# Minibinder design against avidin from Pseudomonadota

Avidin target sequence: MINFRAWIPVFFLAFCINSALAKDATQGGVQALSAWTNQSGSTLYIQSVDPSGSLSGYYINRAAGYGCQNTPYPVTGWVYGTAITFTVLWENATESCNSITAWTGFYYQGQITTLWQLVINGSTSTGQIISGEDIFKPSQQKKSKTLKGK

Starting minibinder sequence: MRKLSIDEAEENAEEFFEEEEGDSEGIEEIVRQEDNTFLIRYDGNVWLVYIFDDYLYFYTASQDVYEFRIR

Structure prediction before any mutation:
Amino acid sequence: MINFRAWIPVFFLAFCINSALAKDATQGGVQALSAWTNQSGSTLYIQSVDPSGSLSGYYINRAAGYGCQNTPYPVTGWVYGTAITFTVLWENATESCNSITAWTGFYYQGQITTLWQLVINGSTSTGQIISGEDIFKPSQQKKSKTLKGK
Amino acid sequence: MRKLSIDEAEENAEEFFEEEEGDSEGIEEIVRQEDNTFLIRYDGNVWLVYIFDDYLYFYTASQDVYEFRIR
Repeated sequence: MINFRAWIPVFFLAFCINSALAKDATQGGVQALSAWTNQSGSTLYIQSVDPSGSLSGYYINRAAGYGCQNTPYPVTGWVYGTAITFTVLWENATESCNSITAWTGFYYQGQITTLWQLVINGSTSTGQIISGEDIFKPSQQKKSKTLKGK
Repeated sequence: MRKLSIDEAEENAEEFFEEEEGDSEGIEEIVRQEDNTFLIRYDGNVWLVYIFDDYLYFYTASQDVYEFRIR
């Protein structure tokens, strides 16, 4: 018996403490019929978030220095509590930019804060992956109308 | 670029949904988000409406798109 004390205590200490991300924190955040504008003027439109957390919508890019601007591109992704991810394939009826972007981030205090990665078709190393940060705020609704009797 | 008031968007959407879904009464809510976009809830489903030139483009959450000439 050479070194008894250090081996046993460490072996049994494995806890994951999830101290309370309330599901209610996400109920007022990312939802259908919403729009989110980032620091570059690009807008994420959310059309659906189903009970499983599957997200669908569209993205309109307005970031300077990138192609595929000003037209809608399909979005798919996931919401889990405050966590969110979504992707764009940069191809629509107007244009193809031969690339994919994925955002991963979180909702907190009225904002969606993300890191994103963009990859061009034909890349062969991780050094060709382009990365950045996008912060999305609720888009200013200009006007709305609710139709009664429906 | 054509700008539509929310009332003009409603009128065009009523004609679109009458033609495509057979029922314009399903429109529940219309929100102008930007000068060239609206979100519309129709029978519980959300559509993006995008304006370009003389057309509206109605996008479903399942990635279908429908072209409609503005009236």

Nothing here was measured: all structures and effects on binding are a model's predictions.

## 1. Q63K

Q63K left predicted affinity about the same. In the binder's fifth strand, Gln63 had rested against target Pro74. Lysine kept that contact, reached target Tyr58, and hydrogen-bonded to target Ser56 and the backbone of Gly57 and Val75. The added contacts brought no clear benefit, and the starting design remained the running best.

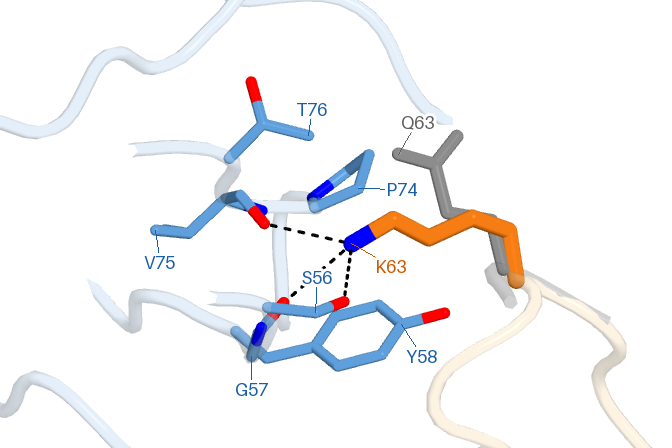
Q63K beside target Ser56, Gly57, Tyr58, Pro74 and Val75, with the old side chain gray, the new one orange and target residues blue. Only one of the repeated predictions is pictured each time, with dashes for its possible hydrogen bonds; the text follows the consensus of the predictions, so the two can differ.

## 2. E29Q/Y50Q/Y59F

With E29Q/Y50Q/Y59F, the modelled interaction got weaker, and the mutant was dropped. Binder Gln29 only grazed target Leu33, which Glu29 had leaned on. In the third strand, Gln50 kept the hydrogen bond to the backbone of target Asn70 but lost the tyrosine's contact with target Ile60. Binder Phe59 preserved the old contacts. Poorer packing at 29 or 50 was a plausible cause, though neither mutation was tested alone.

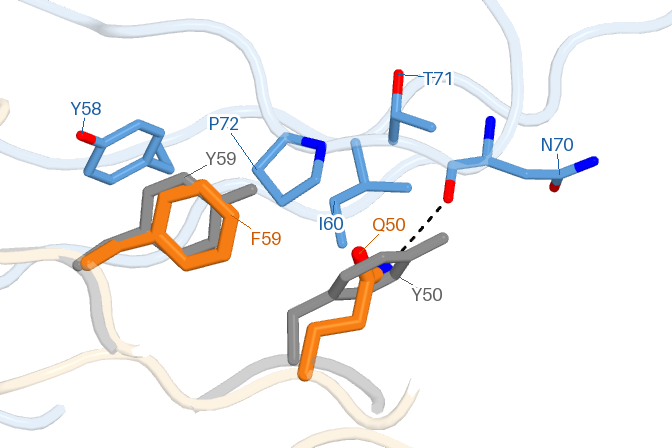
Y50Q and Y59F near target Tyr58, Ile60, Asn70 and Pro72.

## 3. E28I/E29Y/L39G

Predicted affinity fell sharply for E28I/E29Y/L39G, which was discarded. The model found no reliable placement for it, leaving only the old contacts to interpret. Leu39, in the binder's second strand, had covered target Leu33, Ser34 and Tyr45. Glycine would probably leave a hollow there, although the two first-strand mutations could also have contributed.

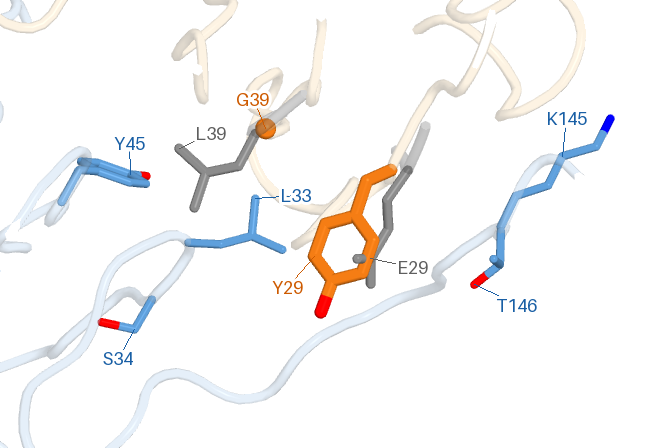
E29Y and L39G, laid onto the running best's pose, with target Leu33, Ser34 and Tyr45.

## 4. E10Q/L39I/L48M

The E10Q/L39I/L48M mutant was predicted to bind far more weakly and was not kept. Its position on the target was uncertain. Binder Glu10 had formed a salt bridge with target Lys145, while binder Leu39 and Leu48 both met target Tyr45. The leucine replacements stayed hydrophobic, but changing both shapes together may have spoiled the fit around that ring.

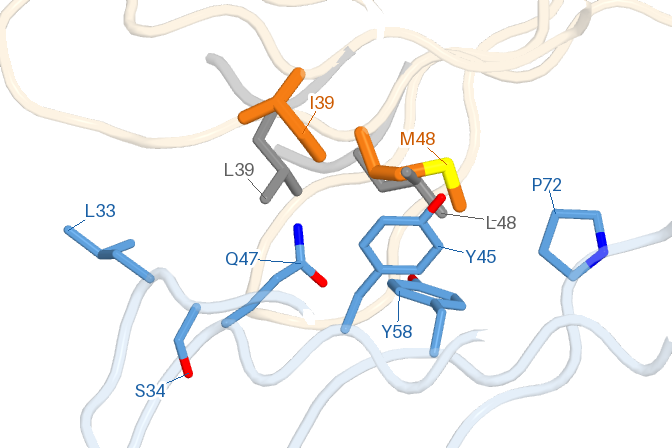
L48M and L39I among target Leu33, Tyr45, Tyr58 and Pro72.

## 5. E28L/D35N/L39E

E28L/D35N/L39E made the modelled interaction much weaker and was set aside without a trustworthy complex. Binder Glu28 had bonded to target Leu147 through the backbone, which leucine could in principle still do. Likelier problems were the lost charge of binder Asp35, a loop residue paired with target Lys142, and a new carboxylate at 39 facing the largely nonpolar target Leu33 and Tyr45.

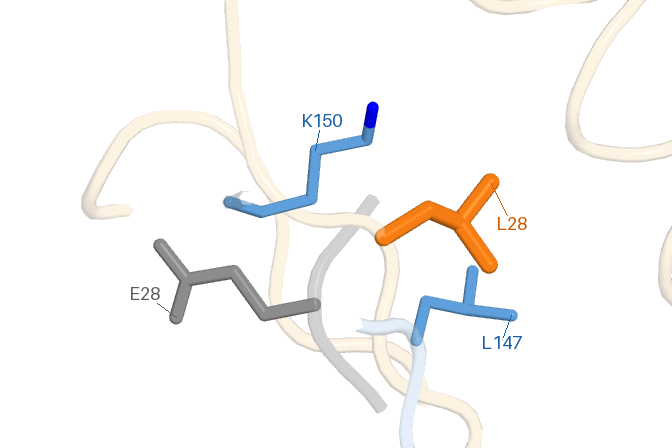
E28L, superimposed on the running best's pose, beside target Leu147 and Lys150.

## 6. T37I

Predicted affinity hardly moved with T37I. In the binder's second strand, Thr37 had both touched and hydrogen-bonded to target Tyr45. Isoleucine gave up the bond but stayed against the ring and reached target Ile60. Extra nonpolar contact may have offset the polar loss, amid other shifts across the interface. Threonine was retained.

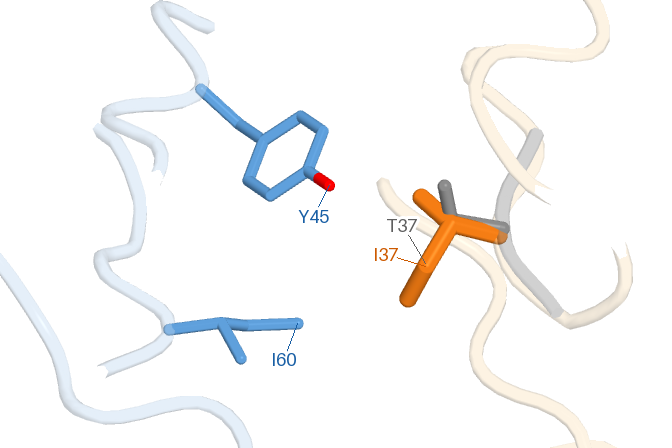
T37I next to target Tyr45 and Ile60.

## 7. E29L/Q33D/L48S

For E29L/Q33D/L48S, predicted affinity fell steeply, so the running best stood. The mutant could not be placed with confidence. Binder Leu48 had lain among target Tyr45, Tyr58 and Pro72, and binder Gln33 against target Ala35 and Tyr45. A small polar serine and a charged aspartate seemed poor partners for that surface, but their effects could not be separated from each other or from E29L.

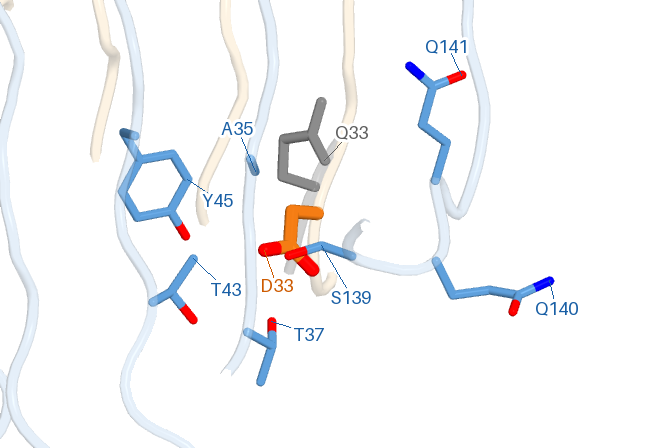
Q33D, laid onto the running best's pose, near target Ala35, Tyr45 and Gln141.

## 8. E25W/E28A/R41W

The modelled interaction got far weaker with E25W/E28A/R41W, and none of these mutations was kept. Binder Glu25 and Glu28 had met target Lys150 and Leu147, respectively, and binder Arg41 had lain against target Leu33. The bulky tryptophans may have been hard to accommodate, but no dependable structure emerged to show it.

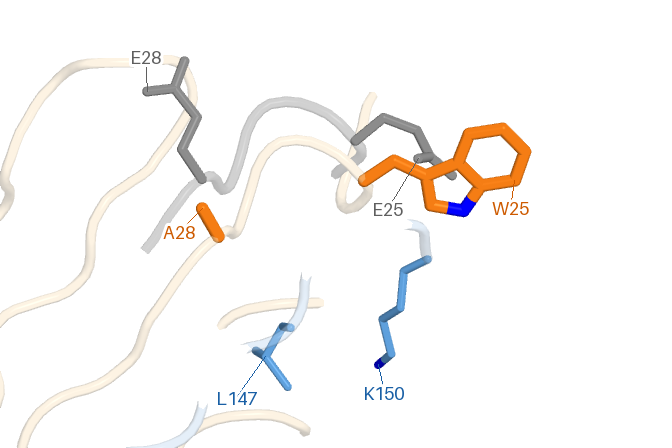
E28A and E25W with target Leu147 and Lys150.

## 9. E10H

The E10H mutant was predicted to bind about as tightly as the running best, which stayed in place. On the binder's first helix, histidine replaced the salt bridge to target Lys145 with a hydrogen bond and still touched target Leu147. A negative charge at this position therefore appeared dispensable.

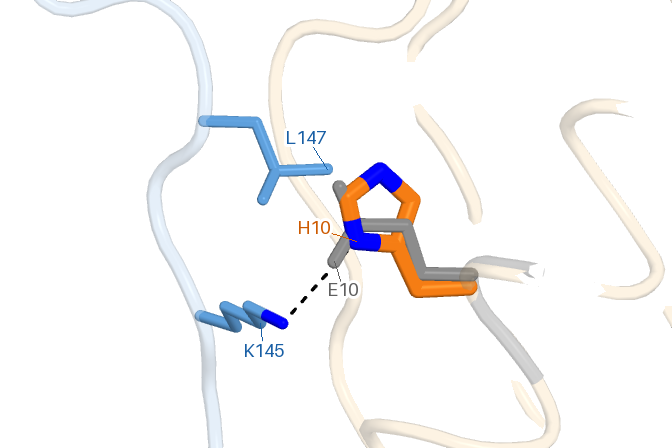
E10H beside target Lys145 and Leu147.

## 10. E25D/E34F/Y59Q

E25D/E34F/Y59Q brought a large fall in predicted affinity and was rejected. Its binding geometry was unresolved. Binder Glu34 had hydrogen-bonded to target Thr43 and Tyr45 and paired with target Arg62, none of which a phenylalanine side chain can do. Y59Q also removed the ring lying against target Tyr58 and Pro72. Either loss could have mattered, as could the shorter loop side chain at 25.

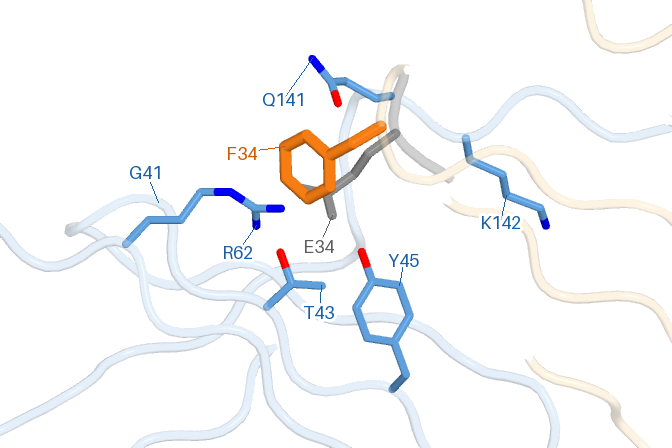
E34F near target Thr43, Tyr45 and Arg62.

## 11. I27V/R41E/V46E

Carrying I27V/R41E/V46E, the binder was predicted to bind much more weakly, and the starting design remained the running best. The model gave no convincing arrangement of the two chains. Binder Ile27 had touched target Leu147, while binder Arg41 and Val46 both bordered target Leu33. Glutamates on these neighboring strands may have repelled each other and covered that leucine poorly.

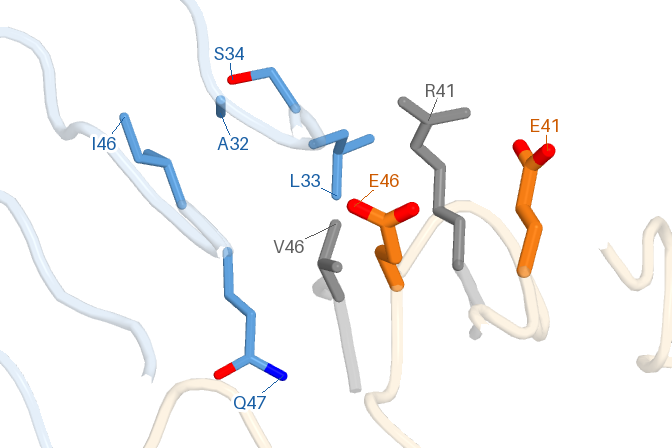
V46E and R41E with target Ala32, Leu33 and Gln47.

## 12. L39Y

L39Y alone made the modelled interaction far weaker and was discarded. Tyrosine still met target Leu33, Ser34 and Tyr45, and even added hydrogen bonds to the backbone of target Ser34 and Ile46. However, binder Glu29 lost contact with target Leu33, and binder Leu48 with target Pro72. The rigid ring may have disturbed the surrounding fit, though the contacts did not fully explain so large a loss.

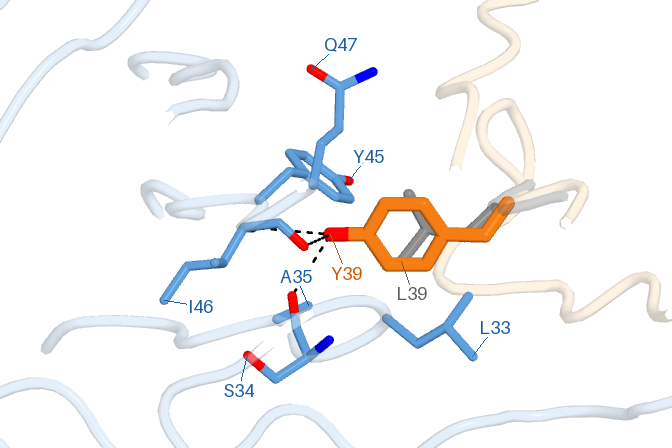
L39Y among target Leu33, Ser34, Tyr45 and Ile46.

## 13. L39M

Predicted affinity rose with L39M, and this mutant became the running best. Methionine kept target Leu33 and Tyr45 as partners and exchanged Ser34 for Gln47. Binder Val31 also came against target Leu33, and binder Glu34 against target Thr43. A flexible, unbranched hydrophobic chain probably suited this space better than branched leucine or bulky tyrosine.

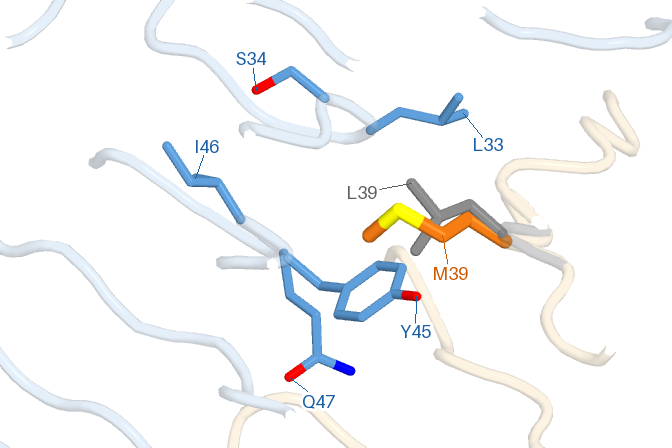
L39M among target Leu33, Ser34, Tyr45 and Gln47.

## 14. Y59F

Adding Y59F to the Met39 design left the modelled interaction essentially unchanged, and tyrosine stayed. In the binder's fourth strand, either ring lay against target Tyr58 and Pro72, and the backbone hydrogen bond to target Gln47 persisted. The hydroxyl seemed unnecessary, suggesting that the loss in mutant 2 came from its other mutations.

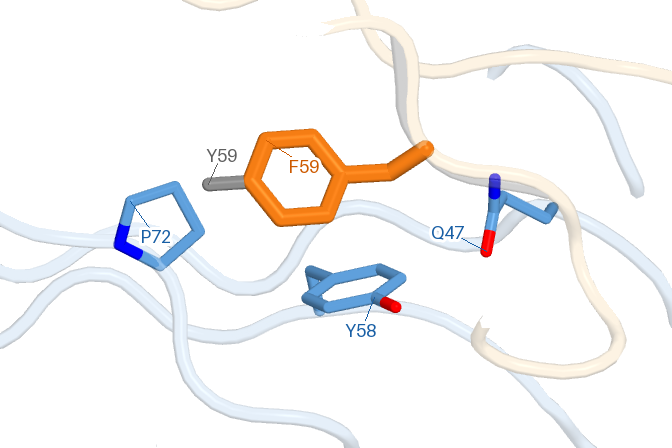
Y59F beside target Gln47, Tyr58 and Pro72.

## 15. Y50F

Y50F made little difference to predicted affinity and was not adopted. Without the hydroxyl, binder residue 50 lost its hydrogen bond to the backbone of target Asn70, but the ring still covered target Ile60, Thr71 and Pro72. Glutamine in mutant 2 had kept the bond and lost the ring, so the comparison pointed to the ring as the more useful part.

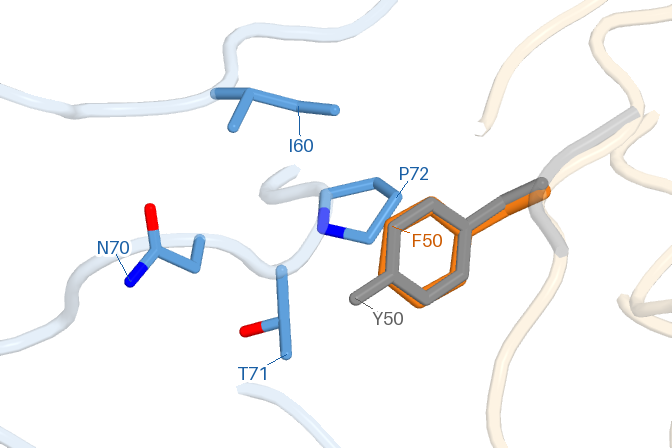
Y50F with target Ile60, Asn70, Thr71 and Pro72.

## 16. V31L

With V31L, predicted affinity fell, and valine was retained. In the binder's first strand, leucine kept the contacts with target Leu33 and Ser144 and added Gln141, while binder Glu34 lost its packing against target Thr43. The contacts offered no clear explanation. Valine's greater preference for strands may have mattered, since the residues on either side paired with the target's backbone.

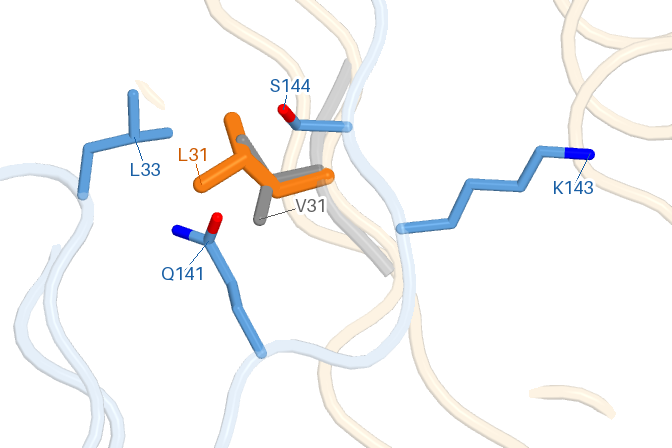
V31L near target Leu33, Gln141 and Ser144.

## 17. E10G/I30K/R41H

The E10G/I30K/R41H mutant was predicted to bind far more weakly and went no further. No reliable bound structure was obtained. Binder Glu10 and Ile30 had both engaged target Lys145 and Leu147, and binder Arg41 had met target Leu33. Glycine could have loosened the helix, and lysine at 30 would put positive charge near target Lys145 in place of a hydrophobic group. Histidine's share was unknown.

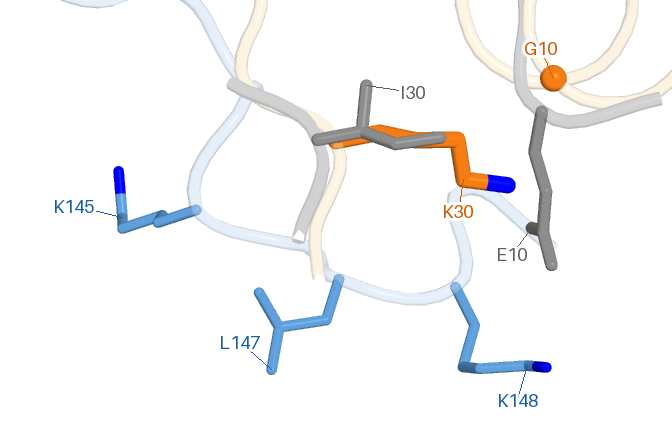
I30K and E10G with target Lys145, Leu147 and Lys148.

## 18. R32Q/D43H/Q63K

The modelled interaction got stronger with R32Q/D43H/Q63K, and all three mutations joined L39M in the running best. Binder Gln32 kept the backbone pairing with target Lys143 and restored the backbone bond and packing with target Lys142 seen in the starting design. Binder Lys63 again bonded to target Ser56, Gly57 and Val75. Binder loop residue 43 had no persistent target contact before or after.

Removing an arginine beside the target's lysines may have eased repulsion. Still, no single mutation could be credited: Q63K had been neutral in the starting design, and the others were never tested alone.

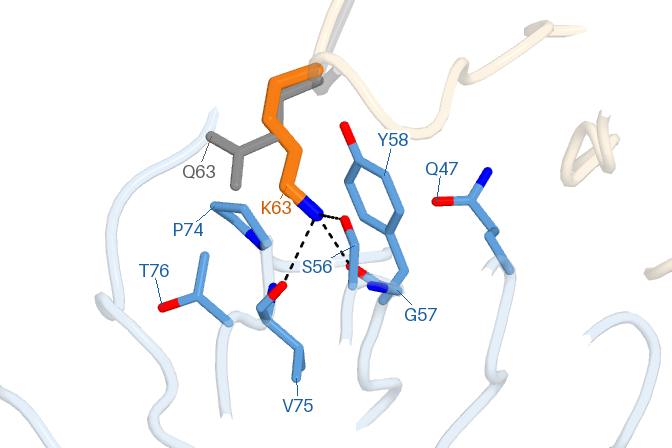
Q63K near target Ser56, Gly57, Tyr58, Pro74 and Val75.

## 19. E10K/Q33M/Y50F

Predicted affinity held about level with E10K/Q33M/Y50F, leaving the running best unchanged. Binder Lys10 lost the salt bridge to target Lys145 but still touched Leu147. Binder Met33 added target Leu33 and Ser34 to its position's contacts with Ala35 and Tyr45, while binder Phe50 gave up the bond to target Asn70. The effects may have been individually small or may have cancelled.

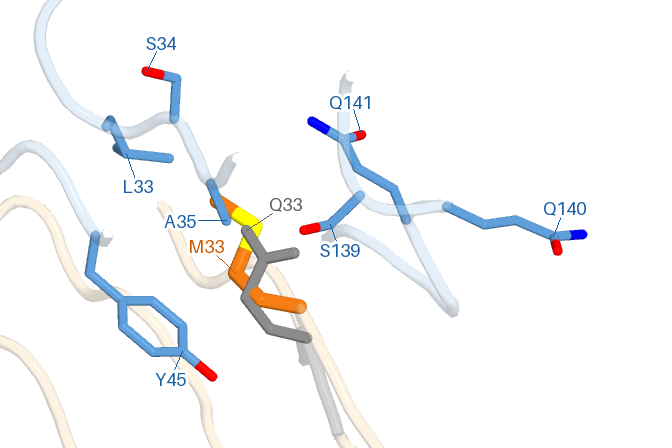
Q33M beside target Leu33, Ser34, Ala35 and Tyr45.

## The final design and what the target wants

The best design overall was mutant 18, which carried R32Q/L39M/D43H/Q63K and was predicted to bind more tightly than the starting design, with a confidently modelled interface.

Final sequence: MRKLSIDEAEENAEEFFEEEEGDSEGIEEIVQQEDNTFMIRYHGNVWLVYIFDDYLYFYTASKDVYEFRIR

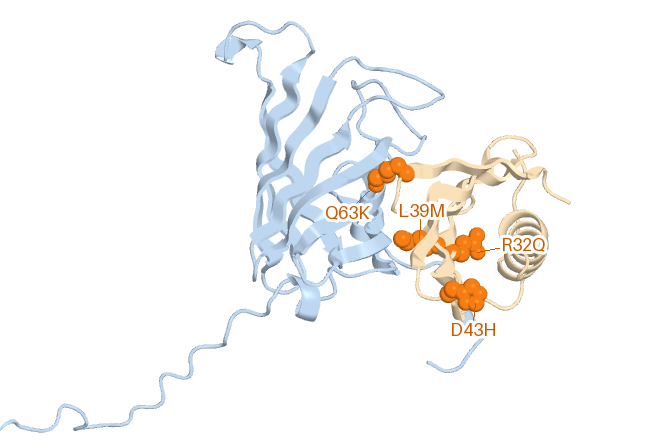
The final complex, with the target pale blue, the binder pale orange and side chains that differ from the start as orange spheres.

The predictions favored a largely hydrophobic sheet face over target Leu33, Tyr45, Tyr58, Ile60 and Pro72. Binder position 39 gave the clearest evidence: methionine did better than leucine, and tyrosine far worse. Around it, the best design kept aliphatic Val31, Val46 and Leu48, with aromatic rings at 50 and 59, where tyrosine and phenylalanine served about equally. Position 37 accepted threonine or isoleucine.

The favored design also paired the backbone of binder residues 28, 30 and 32 with the target's lysine-rich stretch from Lys142 to Leu147, supported by salt bridges from binder Asp7 and Asp35. Position 10 did not appear to need an acid. Binder Gln32, His43 and Lys63 were favored as a set.

The predictions argued against a bulky ring at 39 and leucine at 31. Less directly, because the evidence came from combined mutations, they discouraged acidic or very small residues at 39, 46 and 48, lysine at 30, and losing the rings at 50 and 59. Extra hydrogen bonds alone did not raise predicted affinity; a well-fitted nonpolar side chain against target Leu33 and Tyr45 appeared to count for more.